Interviewer: The site is a helical surface where acidic and basic side chains lie among small hydrophobic patches, so a binder has to cover the nonpolar parts without stranding a charge. The target is tubulin-specific chaperone A from Sordariomycetes, and the binder is a nanobody, numbered sequentially rather than by an antibody scheme.

The target sequence is: MPPPSQLAIATSSVNRLLKEEASYHKELEQEEAKVQALKDKIDAGSEDENATYMLKQQQTALEQTKAVFEPLRQNIATAVEKLEEQLAVSEQLNAPQEQVQQAKETLAKGKATQTDA

The starting nanobody is: QVQLVESGGGLVQPGGSLRLSCAASGFNFEEYDMNWVRQPPGKGLEWVSGIFVFKGKITYADSVEGRFTIIRDNDKKMVYLQMTSLKTEDTAVYYCAREGGYSSSDYDFGLQVEGQGTQVTVSS

This is the structural model for those sequences.
């Protein structure tokens, strides 16, 4: 078996980072719901002393998860740039059509996540 | 010098199980995200699973979720891939890959496939 091409490695790198981002978005959504539920209990007059401590703990966890996204988006941007470079080189060298098609599809996904506003 | 040595591949029947191993050396293993990727015959490289330093987060490709388990042992500097319910579509050369940062100053960025891989063949 020949070793993996740089095009294949760059394509896989973008896919990996997109999966990581999607996983953290799911985690963020769940943590935001937990924070809101604790706030609602406190606002409704809960006398549970532990509710305030639990809210602080959940807010800390939420902030740690939020902190992941800036460096992750920078990593995705860099991986997308490298995939573009490898795709351009690979097309000039008549790389296998299936690998080129996979790379183009992956590139489109990577660019789409960076322009969502 | 960075080394990643994959082992544990073989020929199995559909529905079977295998456990792949990756022995790592030559770098500070605990500081890197570790991944499994695979290359099916005549196809590009497919990311399979990763285990990350931050919070020990684990992710899987949709095609293997629920069937494969990635395990990291920092003391032994090992990464494993426990595969169950294997399908013919899982036939590939499997590679262990470390992942460096994508900062502007980090020249060892991205997935780094260093080993020769280990062949998994799922055939009846």
């Amino acid at each position: 078996m020949p070793p993996p091409s740089q095009l294949a490695i760059a394509t896989s790198s973008v896919n990996r980072l997109l999966k990581e981002e999607a996983s953290y978005h799911k985690e963020l959504e769940q943590e935001e719901a937990k924070v809101q539920a604790l706030k609602d209990k406190i606002d409704a007059g809960s006398e549970d002393e532990n509710a305030t401590y639990m809210l602080k703990q959940q807010q800390t966890a939420l902030e740690q998860t939020k902190a992941v996204f800036e460096p992750l988006r920078q990593n995705i941007a860099t991986a997308v740039e490298k995939l573009e470079e490898q795709l351009a080189v690979s097309e000039q060298l008549n790389a296998p059509q299936e690998q080129v098609q996979q790379a183009k599809e992956t590139l489109a996904k990577g660019k789409a996540t960076q322009t969502d506003a | 010098q960075v080394q990643l040595v994959e082992s544990g591949g073989g020929l199995v029947q559909p529905g079977g199980s295998l456990r792949l191993s990756c022995a790592a050396s030559g770098f500070n293993f605990e500081e890197y995200d570790m991944n499994w990727v695979r290359q099916p015959p005549g196809k590009g490289l497919e990311w399979v699973s990763g285990i990350f330093v931050f919070k020990g987060k684990i992710t899987y490709a949709d095609s293997v979720e629920g069937r494969f388990t990635i395990i990291r042992d920092n003391d032994k500097k090992m990464v494993y891939l426990q595969m169950t319910s294997l399908k013919t579509e899982d036939t590939a050369v499997y590679y262990c890959a470390r992942e460096g940062g994508y900062s502007s100053s980090d020249y060892d960025f991205g997935l780094q496939v260093e080993g020769q891989g280990t062949q998994v063949t799922v055939s009846s």

What are the comparisons based on?

Designer: Every structure and outcome here is computed, and none is measured. Each design is made from the best design so far and ranked against it.

Interviewer: What comes of F52N in CDR2 together with F109V in CDR3?

Designer: The modelled interaction gets much stronger, and both swaps are carried forward. Phe52 lies against the target's Arg16 and Glu20, whereas Asn52 hydrogen-bonds to its Glu20 and Tyr24, plausibly a better match for polar surroundings. Phe109 rests on target Lys82, while the smaller valine nestles against Asn75, Thr78 and Ala79 and makes a backbone hydrogen bond with Lys82. The binder's Tyr102 shifts from target Leu17 and Asn75 toward Glu20 and Val68. Neither swap can take the credit alone.

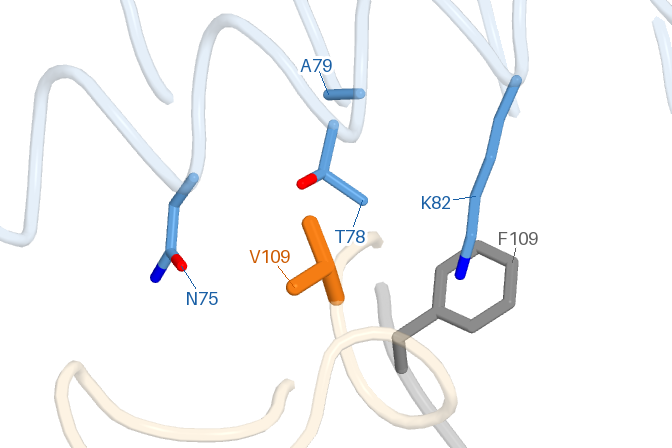
F109V beside target Asn75, Thr78, Ala79 and Lys82, with the old side chain gray, the new one orange and target residues blue. Dashes in these pictures mark polar contacts in a single prediction; the discussion ignores those that don't recur across predictions.

Interviewer: And F54V in CDR2 with G110K in CDR3?

Designer: That design ranks far lower. Beforehand, Phe54 covers target Gln64 and Val68, and Gly110 just grazes target Ser13. Afterward, the binder cannot be placed reliably, so there are no new contacts to interpret. Lost aromatic surface, crowding by lysine or both could be responsible.

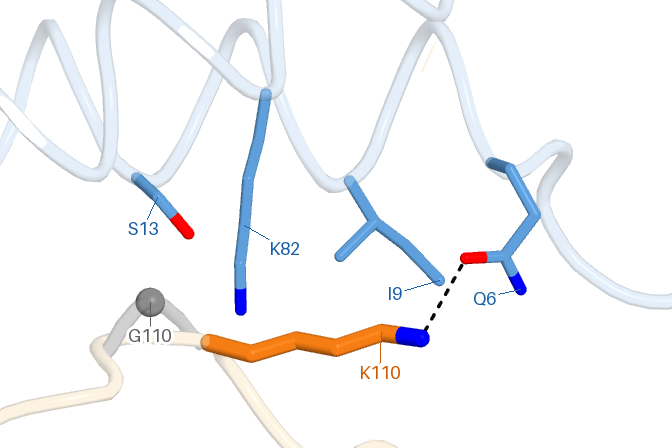
G110K with target Gln6, Ile9, Ser13 and Lys82.

Interviewer: What does G110S do by itself?

Designer: It is predicted to be very damaging. Serine only brushes target Ser13 and Lys82. The binder's Asp106 loses its hold on target Thr78 and Lys82, although other contacts appear at Arg16 and Ser12. I infer that the loop needs glycine's small size or backbone freedom here.

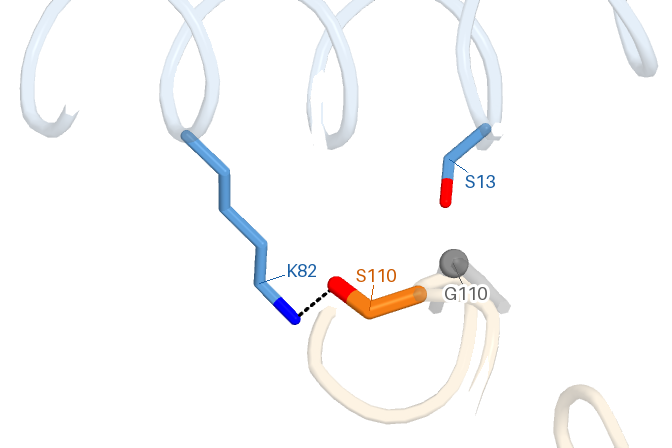
G110S with target Ser13 and Lys82.

Interviewer: How about K55L in CDR2 and Y102A in CDR3?

Designer: The pair is disfavored by the calculation. Lys55 forms salt bridges with target Glu27 and Glu31 and a hydrogen bond with Thr65, while leucine merely leans on Gln64. Tyr102 hydrogen-bonds to target Glu20 and lies against Val68, Pro71 and Leu72, while alanine keeps no consistent contact. Charge pairing and nonpolar cover disappear together, so their costs can't be separated.

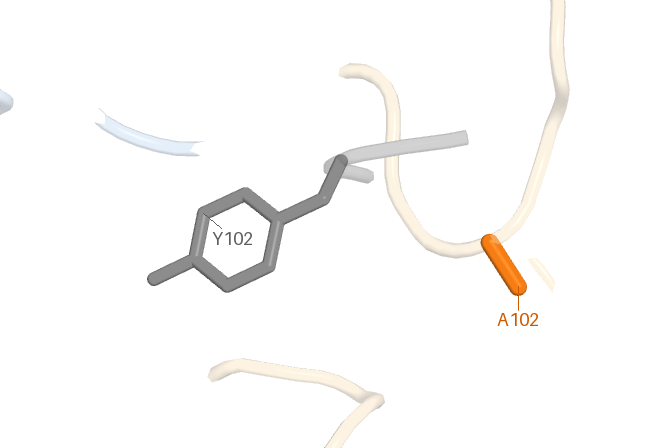
Y102A, with the old binder laid onto the new pose and no target residue near enough to draw.

Interviewer: What happens with V109T?

Designer: The design is predicted to bind much more weakly. Valine's contacts with target Asn75, Thr78 and Ala79 vanish, leaving threonine a glancing touch on Lys82. The binder's Tyr102 also loses its hydrogen bond to target Glu20. Threonine is nearly valine's shape, with a hydroxyl replacing a methyl, which suggests that this spot needs a nonpolar group.

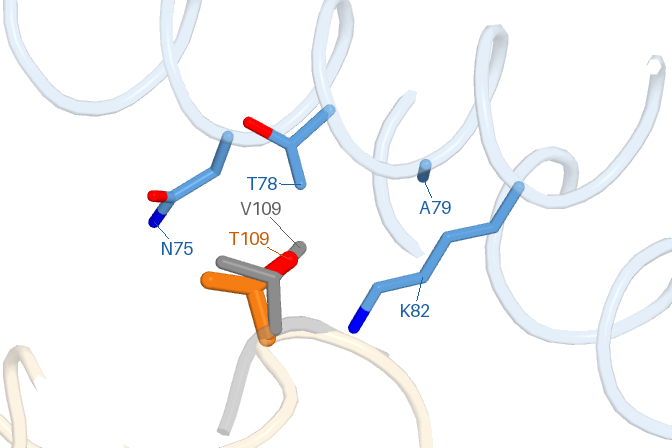
V109T with target Asn75, Thr78, Ala79 and Lys82.

Interviewer: And E99Y, near the start of CDR3?

Designer: The modelled interaction gets far weaker. Glu99 forms a salt bridge with target Arg16. Tyrosine lies against Arg16 and Leu17 but offers no countercharge. The binder's Asp33 and Asn35 pick up polar contacts with that arginine, while its Tyr102 leaves target Glu20 and Val68. The rearrangement apparently fails to replace the glutamate.

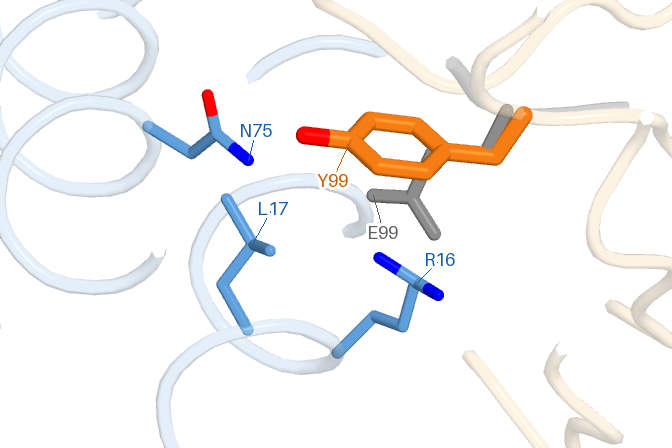
E99Y with target Arg16, Leu17 and Asn75.

Interviewer: How does G101A fare, in the same loop?

Designer: It ranks lower. Glycine only skims target Asn75, and alanine has no lasting contact, so the contacts explain little. A restriction on the loop's shape is one possibility.

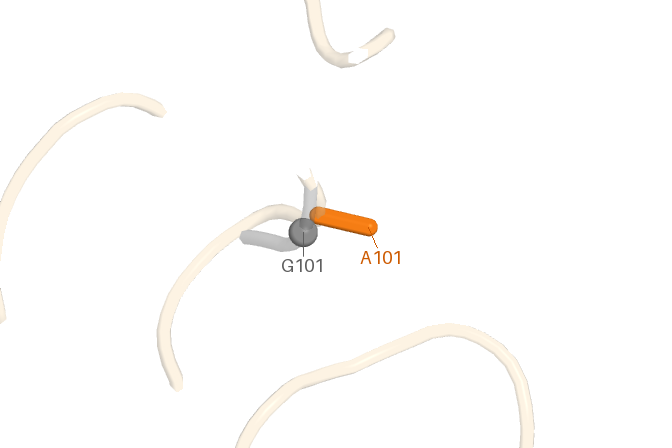
G101A, with no target residue close enough to be shown.

Interviewer: What about V113Y, at the end of CDR3?

Designer: The calculation strongly disfavors it. Valine sits against target Ile9, a natural pairing of aliphatic side chains. With tyrosine, no trustworthy arrangement of the complex emerges. The ring may be too large for that space.

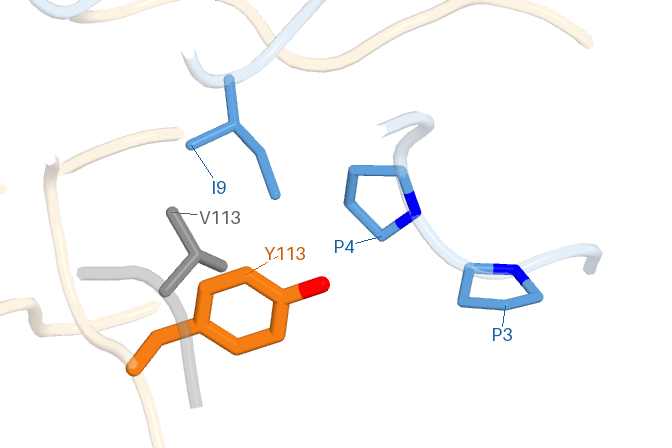
V113Y with target Pro3, Pro4 and Ile9.

Interviewer: And D106Y, in the middle of CDR3?

Designer: This swap is predicted to be advantageous and joins the best design so far. Aspartate touches target Thr78 and makes a backbone hydrogen bond with Lys82. Tyrosine keeps both and also lies along Lys82, while the binder's Asn35 gains contact with target Arg16. The added surface may contribute, but the benefit could also come from removing a negative charge near target Glu81 and Glu85.

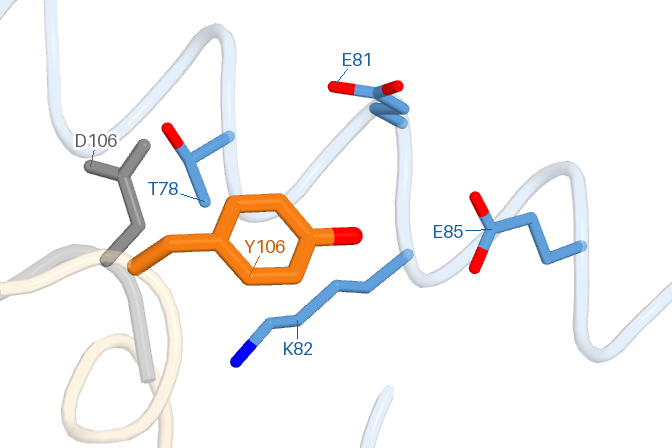
D106Y with target Thr78, Glu81, Lys82 and Glu85.

Interviewer: On that background, what do E99Y and V109Q do together?

Designer: They rank far lower. Tyr99 again trades the salt bridge to target Arg16 for contact with Arg16 and Leu17. Glutamine, longer and more polar than valine, hardly engages target Asn75 and Thr78 and loses the backbone bond to Lys82. The binder's Gly101 also loses a backbone hydrogen bond to target Asn75. Either swap could account for the drop.

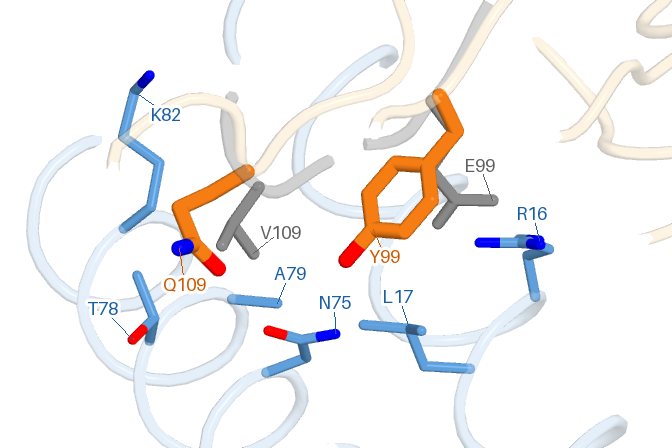
V109Q and E99Y with target Arg16, Leu17, Asn75, Thr78, Ala79 and Lys82.

Interviewer: What about Y102R with V109Y?

Designer: That combination is predicted to bind far more weakly. Tyr102 covers target Val68 and Pro71, a nonpolar patch, while arginine finds no stable partner. Tyr109 still reaches target Thr78, Ala79 and Lys82, but without valine's backbone hydrogen bond. The binder's Gly101 and Tyr106 lose their backbone bonds to the target too.

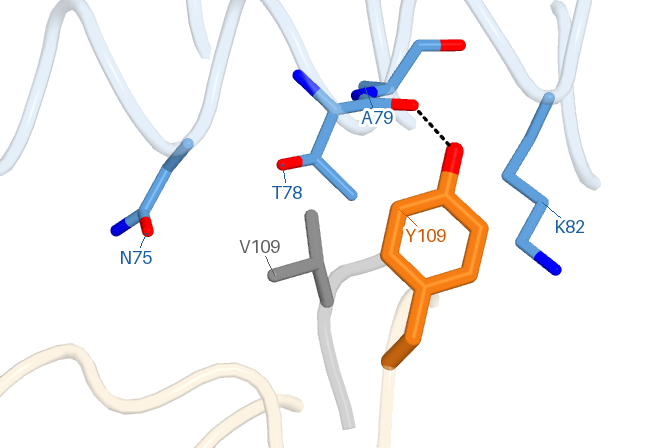
V109Y from the paired swap, with target Asn75, Thr78, Ala79 and Lys82.

Interviewer: And V109Y alone?

Designer: It too is predicted to be very damaging. Tyrosine keeps contact with target Asn75 and Thr78 and the backbone bond to Lys82, but loses Ala79. The binder's Gly101 and Tyr106 again lose their backbone bonds, so the large ring probably pushes the surrounding loop out of place. Valine stays.

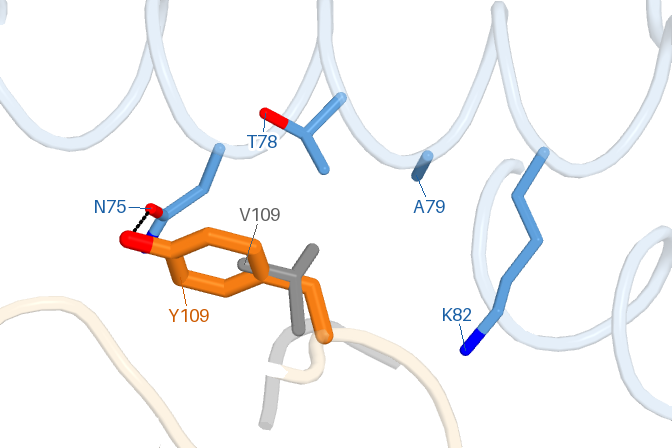
V109Y alone, with target Asn75, Thr78, Ala79 and Lys82.

Interviewer: What does D33N do, in CDR1?

Designer: The design is predicted to bind more tightly and becomes the best design so far. Asp33 forms a salt bridge with target Arg16 but also sits near the like-charged Glu20. Neutral asparagine scarcely meets Arg16, yet the binder's Asn35, Asn52 and Thr59 now hydrogen-bond to it, with Asn52 giving up target Tyr24. Less repulsion and the new bonds seem to outweigh the lost salt bridge.

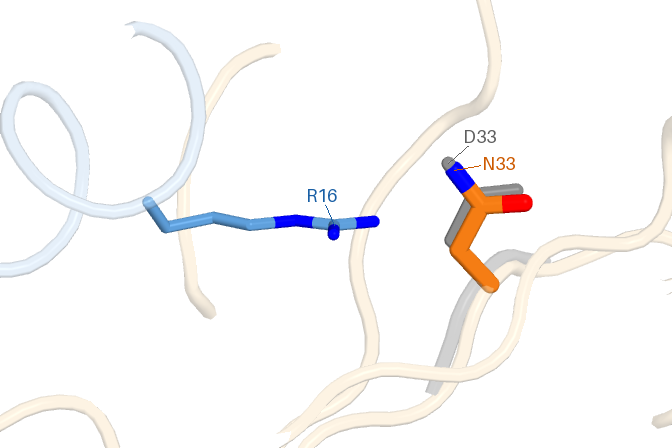
D33N with target Arg16.

Interviewer: How do Y106R and L111S fare, both in CDR3?

Designer: They are heavily disfavored by the calculation. Tyr106 lies along target Thr78 and Lys82, and Leu111 fits against target Ser12, Ser13 and Arg16, with a backbone hydrogen bond to Ser13. The new design has no dependable binding geometry. Serine removes nonpolar bulk and arginine may repel Lys82, but neither effect is isolated.

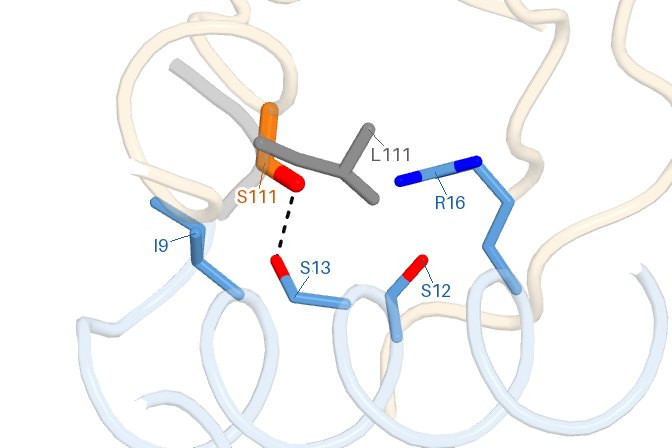
L111S with target Ile9, Ser12, Ser13 and Arg16.

Interviewer: And Y106H?

Designer: It is predicted to be tolerated, ranking about the same, so tyrosine stays. Histidine holds none of tyrosine's contacts with target Thr78 and Lys82 consistently, so the contacts don't explain the tie. It does fit the idea that losing aspartate matters more than gaining tyrosine.

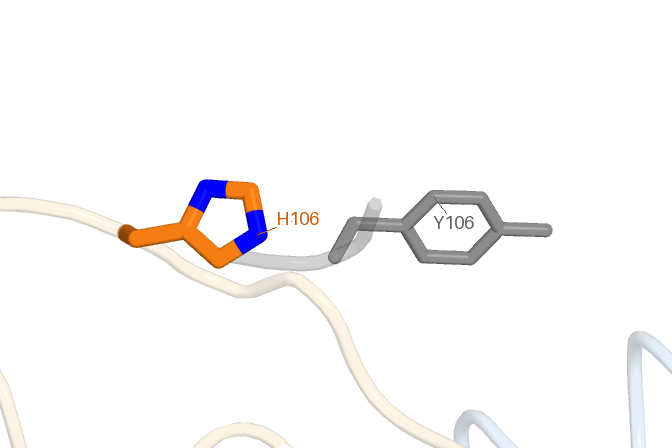
Y106H, with the old binder laid onto the new pose and no target residue near enough to draw.

Interviewer: Which design ranks highest overall?

Designer: The one carrying D33N, F52N, D106Y and F109V. It ranks far above the start, and its interface is predicted with confidence.

Its sequence is: QVQLVESGGGLVQPGGSLRLSCAASGFNFEEYNMNWVRQPPGKGLEWVSGINVFKGKITYADSVEGRFTIIRDNDKKMVYLQMTSLKTEDTAVYYCAREGGYSSSYYDVGLQVEGQGTQVTVSS

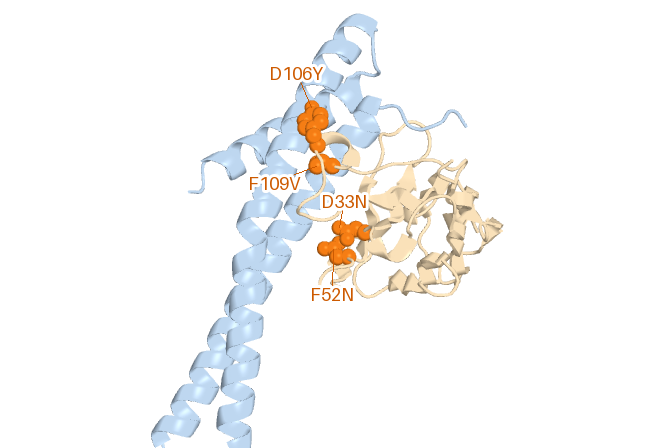
The whole final complex, with the target pale blue, the binder pale orange and the side chains that differ from the start as orange spheres.

Interviewer: So what does this target want from a binder?

Designer: Around target Arg16 and Glu20, the predictions favor the binder's Glu99 as the countercharge, supported by neutral polar residues at 33, 35, 52 and 59. Along the target helix from Asn75 to Lys82, they favor a compact, nonpolar valine at binder position 109, tyrosine or histidine over aspartate at 106, and glycine at 101 and 110.

They also favor keeping the binder's aromatic Phe54 and Tyr102 around target Val68, its positive Lys55 beside target Glu27 and Glu31, and its aliphatic Leu111 and Val113 along the target's Ile9 to Arg16 stretch. Of those, only Val113 is changed alone. The binder's Leu45 and Trp47 add nonpolar contact, and its Lys43, Lys57 and Asp62 add salt bridges, though no swap probes them.

The predictions argue against polar or bulky residues at 109, tyrosine at 99 or 113, replacing the glycines at 101 and 110, and an extra acid beside target Glu20, even one that forms a salt bridge.